User: A tyrosine near the end of the chain stands out in the site on my target, the head decoration protein. How does my 76-residue minibinder sit against it?

Target: MAATSAHQRTICDAITAAGVKITAHESDPGTTGAGLIATTPASFNTVWPAATDGSGGDAGYAVSQGSAGTLQGPAGKVVGWYGVWNGSTFLRGHALDQSITIGSNPVNFDITPKARYKGGQ

Starting binder: DNNAEENLKLVKTVAKGDPKLQKQFDVMADLAINLKSEEDREVLLILQRFLSSELKKKGLDISVDQLSRVYDYIAQ

The two are predicted to dock like this:
Amino acid sequence: MAATSAHQRTICDAITAAGVKITAHESDPGTTGAGLIATTPASFNTVWPAATDGSGGDAGYAVSQGSAGTLQGPAGKVVGWYGVWNGSTFLRGHALDQSITIGSNPVNFDITPKARYKGGQ
Amino acid sequence: DNNAEENLKLVKTVAKGDPKLQKQFDVMADLAINLKSEEDREVLLILQRFLSSELKKKGLDISVDQLSRVYDYIAQ
């Protein structure tokens, strides 16, 4: 009999398979990808590993942590969120653990995106 | 609902020809039938956005709202 954790990993894998394009945002992307920051490059593609059973703060979730990518943000922007896209179609956003405030010069920064899923009962 | 039933047939035909879409469709159908939480609804919406985008690339213009009706039809 397949475990509940196995089903959660299957769902998490469906979430990550839907989109790999990552962008930086200065406001909550909402449902449309609002607040996009014009970075260099404009986006990067993450690689999602197969979901695993989470531990610690992710206990009870299936988890996939995508590969980190580097973007250069223009001066004067605050990077507060990242977005996940399928090509030009916005899928979801997520707040960064800590915002990044860019001063008077462009700054390179990394985004390590994450997906997790815990099924309802 | 004739529109939802016809759209379901179209989506099934396209998914049958694309294993990645078939897998996503199967997960979405499972979530729609077994919805139990707000997280399940959020995931279903994410996957509906994905599917609408992929169907448009294949020439089938089915909106997220129309897909929502397809999944309501499946769940009845």

Model: That is target Tyr117, on a strand. The binder's third helix runs past it and on toward target Arg92, Leu91 and Asn86, while its second helix lies against the target helix bearing His7, Ile11 and Ala14. All structures and binding changes here are computed by a model rather than measured.

User: Can you tell me whether Ile46Thr damages the interface?

Model: Yes, binding is predicted to suffer. Ile46, on the binder's third helix, rests against target Arg92, whereas threonine meets Leu91 instead. The shorter, more polar side chain probably covers the arginine's hydrocarbon stem less well. The starting binder remains the parent sequence, on which substitutions are made.

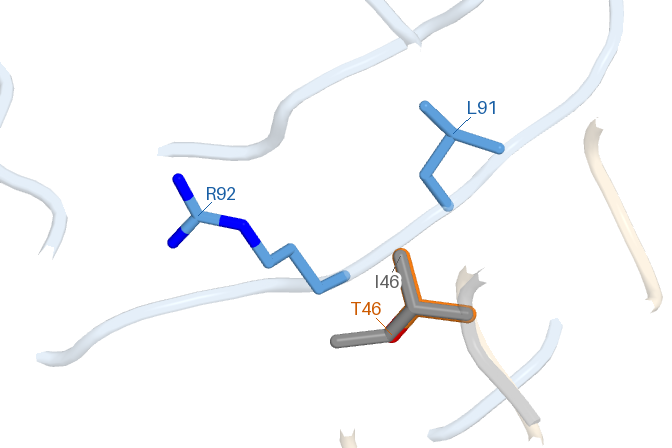
Ile46Thr, with the old side chain gray, the new one orange, and target Leu91 and Arg92 blue. Throughout, dashed lines are the polar contacts of just the one model drawn; the text counts only contacts that most of the models share.

User: How does binding shift, if at all, with Val27Tyr+Asp30Ser?

Model: Predicted binding shifts sharply downward. On the second helix, tyrosine keeps valine's contact with target Ala14 and adds Thr10, but serine loses aspartate's hydrogen bond to target His7. Binder Leu31 also leaves target Ile11. Either the bulky ring or the missing bond could be responsible.

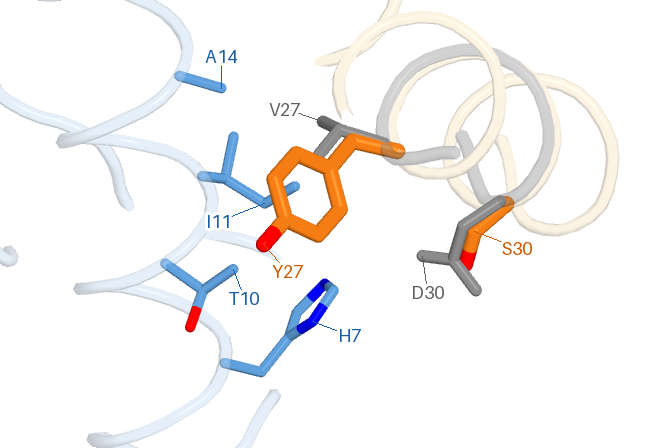
Val27Tyr+Asp30Ser beside target His7, Thr10, Ile11 and Ala14.

User: Is the Ile46Trp+Phe50Thr variant predicted to be the better binder?

Model: No, it is predicted to be much worse. Tryptophan retains target Arg92 and reaches Ile15, while threonine, a turn further along, stays against target Ala18 and hydrogen bonds to its backbone and to Asn86. However, binder Gln24 loses its hold on target Ala14, and binder Ser53 its bond to target Thr89. Redistributing bulk may unsettle the fit, though neither substitution can be singled out.

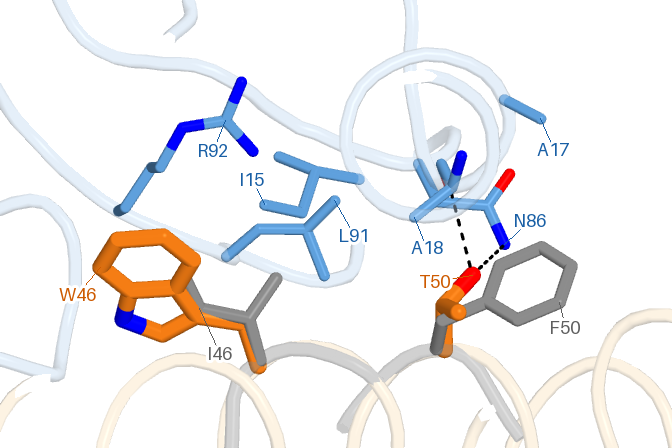
Ile46Trp+Phe50Thr with target Ile15, Ala18, Asn86 and Arg92.

User: Would you keep Phe50Ala+Glu54Met or drop it?

Model: Drop it; modelled binding suffers. Binder Phe50 spans target Ala18 and Asn86, but alanine reaches only Ala18. Methionine merely grazes Asn86, to which glutamate donates no proton but offers a hydrogen bond acceptor in the parent sequence. Both substitutions loosen the grip on that asparagine, which may explain the decline.

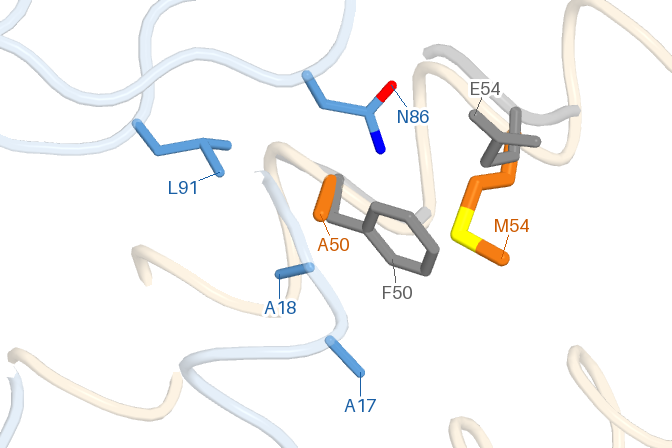
Phe50Ala+Glu54Met near target Ala17, Ala18, Asn86 and Leu91.

User: Arg49Lys+Phe50Lys: keep or toss, binding-wise?

Model: Toss; the prediction is far worse. In the parent sequence, Arg49 lies against target Leu91 and hydrogen bonds to its backbone, next to the Phe50 ring. The variant cannot be placed reliably on the target, so its contacts are unknown. Losing arginine's branched bonding group and swapping a ring for a charge could each be costly.

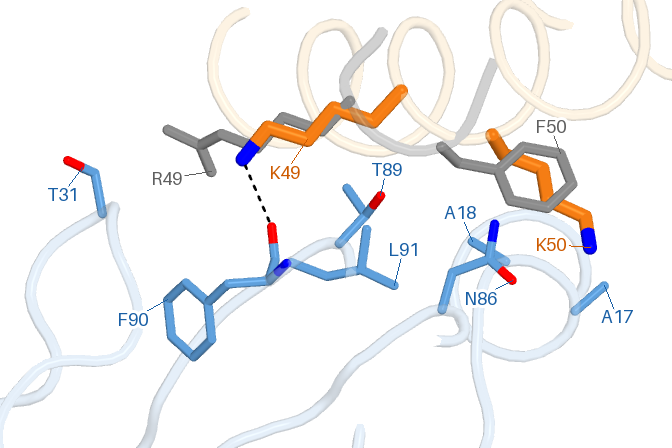
Arg49Lys+Phe50Lys with target Ala18, Asn86, Thr89 and Leu91.

User: Before I order Val43Ala+Phe50Tyr, does it hurt binding?

Model: No, it is actually predicted to help. At position 43 on the third helix, alanine gives up target Ile15 but stays against Tyr117. Tyrosine preserves the ring's contacts with target Ala18 and Asn86. Binder Val27, Leu31 and Glu39 gain packing against target Ile11, Tyr117 and Lys118, respectively. The helices may settle closer, but the credit belongs to the pair, and both substitutions enter the parent sequence.

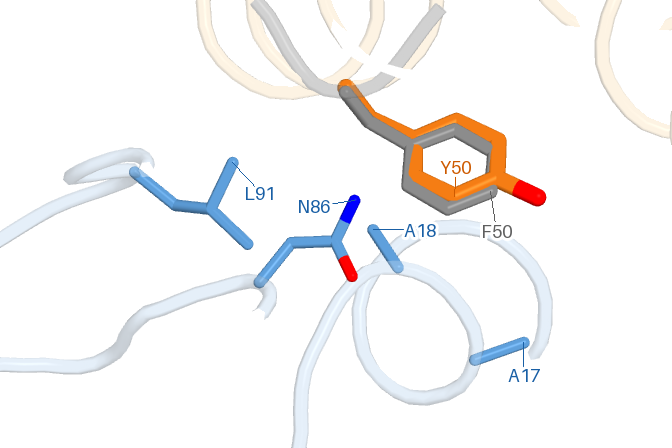
Phe50Tyr beside target Ala17, Ala18, Asn86 and Leu91.

User: Does Lys36Glu damage the interface?

Model: No, predicted binding holds. Lys36, in the loop before the binder's third helix, touches target Met1, Gly120 and Gln121. Glutamate keeps only Met1 and hydrogen bonds to its backbone, while binder Asp40 loses a bond to the backbone of target Gly120. Gains and losses may cancel, and the parent sequence keeps lysine.

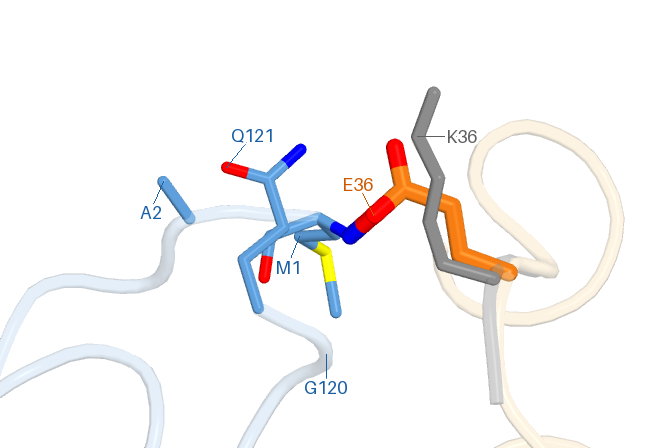
Lys36Glu among target Met1, Ala2, Gly120 and Gln121.

User: Which way does binding shift with Ser53Ala+Ser68Val, if at all?

Model: It shows no real shift in the prediction. At position 53 on the third helix, alanine still touches target Thr89 but lacks the hydroxyl that hydrogen bonds to it. Position 68, on the fourth helix, has no lasting target contact as serine or valine. The pair is not carried forward.

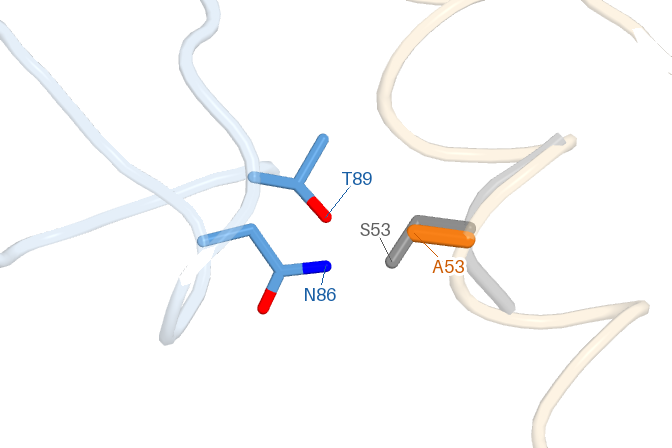
Ser53Ala next to target Asn86 and Thr89.

User: Is Glu39Ile predicted to make a better binder?

Model: No, it is predicted to be far worse. Glu39, early in the third helix, lies against target Tyr117 and Lys118 and hydrogen bonds to the Lys118 backbone. Isoleucine keeps only Tyr117, which binder Leu31 no longer reaches. The likely cost is that a hydrocarbon side chain cannot accept the backbone's hydrogen bond.

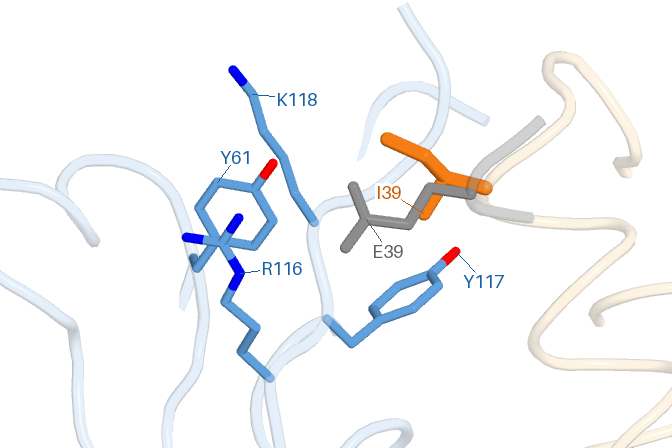
Glu39Ile with target Tyr61, Arg116, Tyr117 and Lys118.

User: Would you keep or drop Val27Trp?

Model: Drop it; computed binding suffers badly. Valine nestles against target Ile11 and Ala14, whereas tryptophan trades Ile11 for Thr10. The earlier tyrosine also reaches Thr10, suggesting that large rings spill out of a space between the helices better suited to a compact side chain.

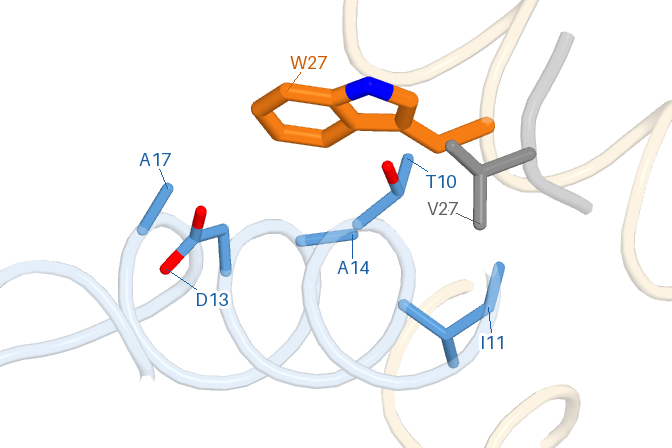
Val27Trp against target Thr10, Ile11 and Ala14.

User: Ser68Val alone: keep or toss?

Model: Keep; predicted binding improves. Neither side chain at this fourth-helix position makes steady contact with the target, so the contacts do not explain the gain. Val68 joins Ala43 and Tyr50 in the parent sequence.

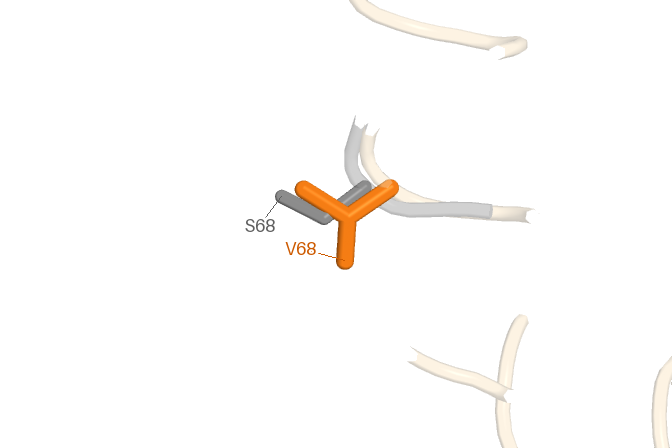
Ser68Val, with no target residue close enough to be drawn.

User: Before Lys36Glu+Ser53Ala goes on the order sheet, does it hurt binding?

Model: Yes, binding is expected to suffer. Glutamate keeps lysine's contact with target Gly120 and adds packing and a backbone hydrogen bond at Met1, while alanine again forfeits the bond to target Thr89. Ser53Ala is the likelier cause: Lys36Glu alone is neutral in the previous parent sequence, and the gain from Ser68Val disappears when Ser53Ala accompanies it.

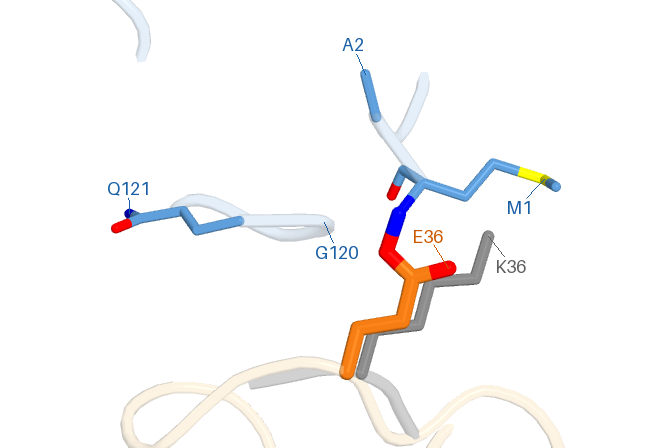
Lys36Glu near target Met1, Ala2, Gly120 and Gln121.

User: Does Ile46Thr damage the interface in the current parent sequence?

Model: Yes, modelled binding falls again. Isoleucine's packing against target Arg92 gives way to glancing contacts with Ile15, Leu91 and Arg92. Binder Ser53 gains a hydrogen bond to target Asn86, apparently too little to offset the poorly filled space.

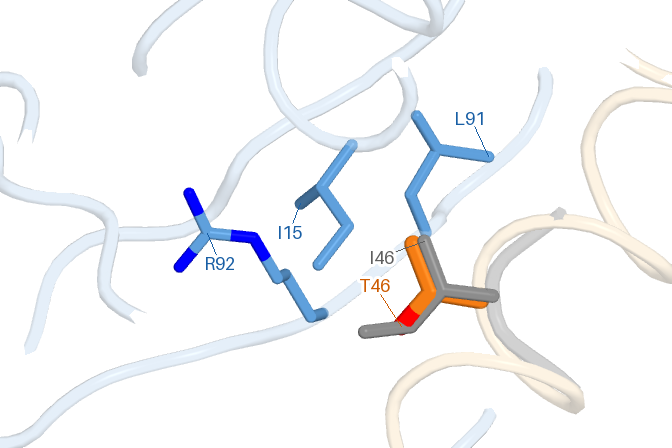
Ile46Thr beside target Ile15, Leu91 and Arg92.

User: How does binding move, if at all, with Lys36Glu+Glu39Ile?

Model: It moves steeply downward in the prediction. Binder position 36 switches from target Gly120 to Met1, position 39 loses both packing and its hydrogen bond at target Lys118, and binder Asp40 loses its bond to the Gly120 backbone. Together these changes probably loosen the hold on the target's tail.

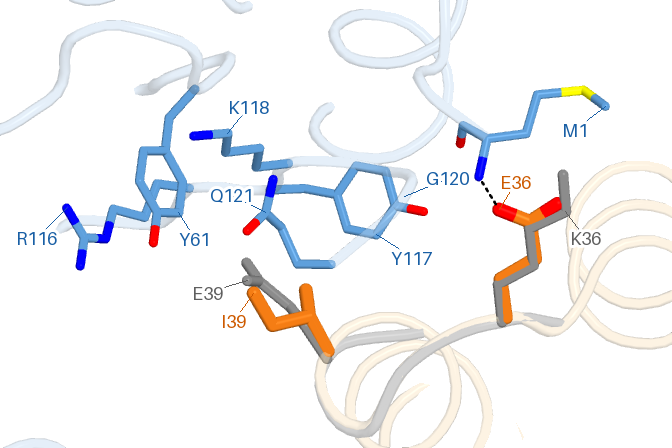
Lys36Glu+Glu39Ile with target Met1, Tyr117, Lys118 and Gly120.

User: Is Glu39Ile by itself predicted to improve on this parent sequence?

Model: No, it is again predicted to be much worse. Isoleucine touches target Tyr117 but lets go of Lys118. This time no other contact is lost, which strengthens the inference that glutamate's own interaction with Lys118 matters.

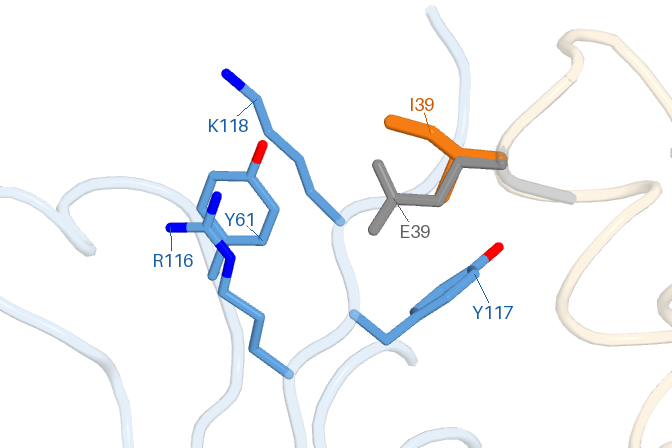
Glu39Ile near target Tyr61, Arg116, Tyr117 and Lys118.

User: Would you keep the Ala43Glu variant or drop it?

Model: Drop it; predicted binding suffers greatly. Alanine sits against target Tyr117, and with glutamate there the model finds no dependable arrangement of the complex. Since both valine and alanine fit, a long, charged side chain is probably hard to bury between target Ile15 and Tyr117.

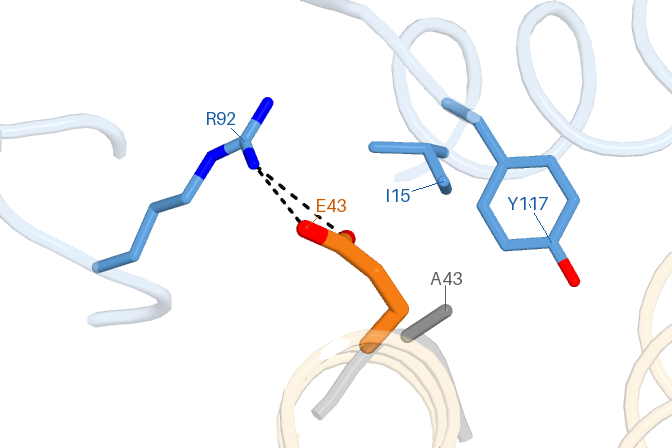
Ala43Glu with target Ile15, Arg92 and Tyr117.

User: Asp40Val: keep or toss?

Model: Toss; computed binding worsens sharply. Asp40, on the third helix, hydrogen bonds to target Tyr117 and the Gly120 backbone. Valine offers only nonpolar contact with Tyr117 and Gly119, and binder Glu39 turns from target Lys118 to Tyr61. The two neighboring acids appear to secure the target's tail together.

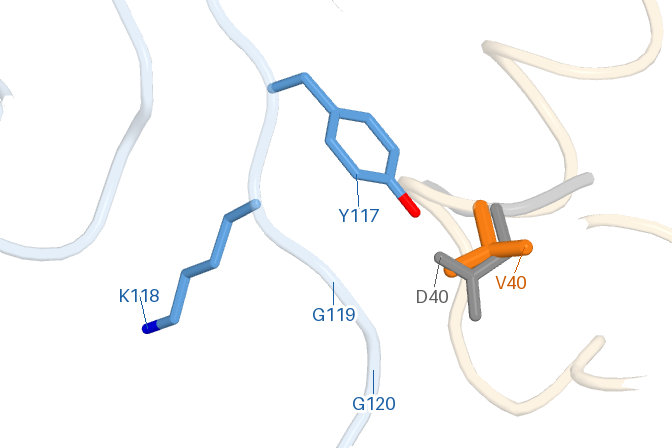
Asp40Val beside target Tyr117, Lys118, Gly119 and Gly120.

User: Before I order Gln24Ala, tell me: does it hurt binding?

Model: Yes, predicted binding suffers. Gln24, on the second helix, rests on target Ala14 and hydrogen bonds to its backbone. Alanine keeps neither contact, presumably because it lacks both the reach and the amide. The parent sequence retains glutamine.

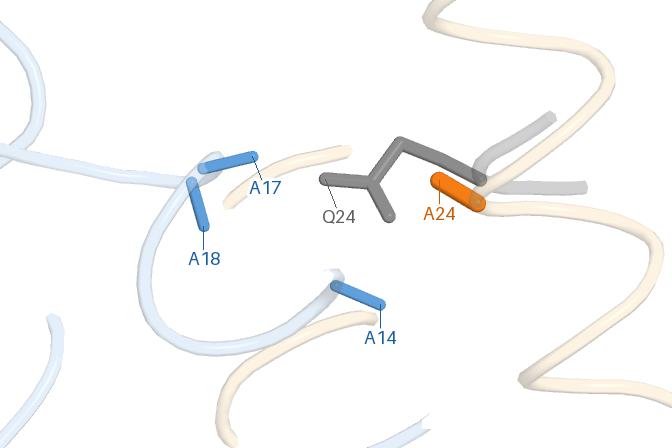
Gln24Ala near target Ala14, Ala17 and Ala18.

User: Which design comes out best overall?

Model: The best predicted binder is the starting design with Val43Ala+Phe50Tyr+Ser68Val, and its interface is modelled with confidence.

Final binder: DNNAEENLKLVKTVAKGDPKLQKQFDVMADLAINLKSEEDREALLILQRYLSSELKKKGLDISVDQLVRVYDYIAQ

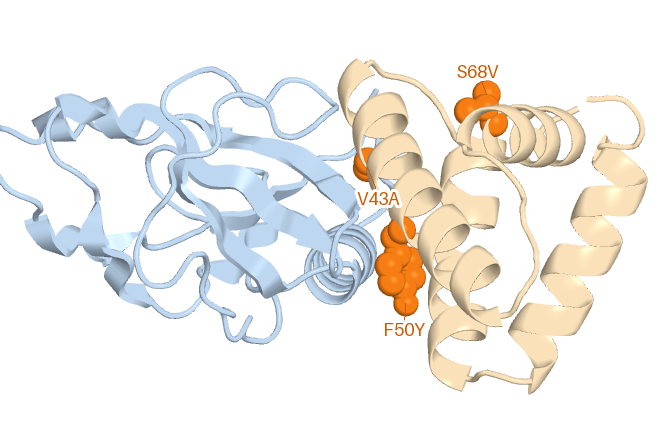
The whole final complex, with the target pale blue, the binder pale orange, and the side chains of Val43Ala+Phe50Tyr+Ser68Val as orange spheres.

User: So what does this target want from a binder?

Model: The predictions favor snug nonpolar packing bordered by hydrogen bonds. Around target Tyr117, they favor hydrogen bond acceptors: binder Glu39 for the Lys118 backbone, and binder Asp40 for Tyr117 and the Gly120 backbone. Binder position 43 does best small and uncharged, with alanine favored in combination with an aromatic Tyr50 across target Ala18 and Asn86.

Elsewhere, compact Val27 suits target Ile11 and Ala14, and hydrophobic Ile46 suits target Arg92. Binder Gln24 and probably Ser53 supply useful hydrogen bonds. Binder Asp30, Arg49 and Glu54 also form such bonds, though no variant isolates their value, and Val68 is favored without an evident contact.

The predictions argue against hydrophobic replacements at binder positions 39 and 40, large rings at 27, threonine at 46 and glutamate at 43. Every variant lacking a ring at 50 also fares worse, although each carries a second substitution.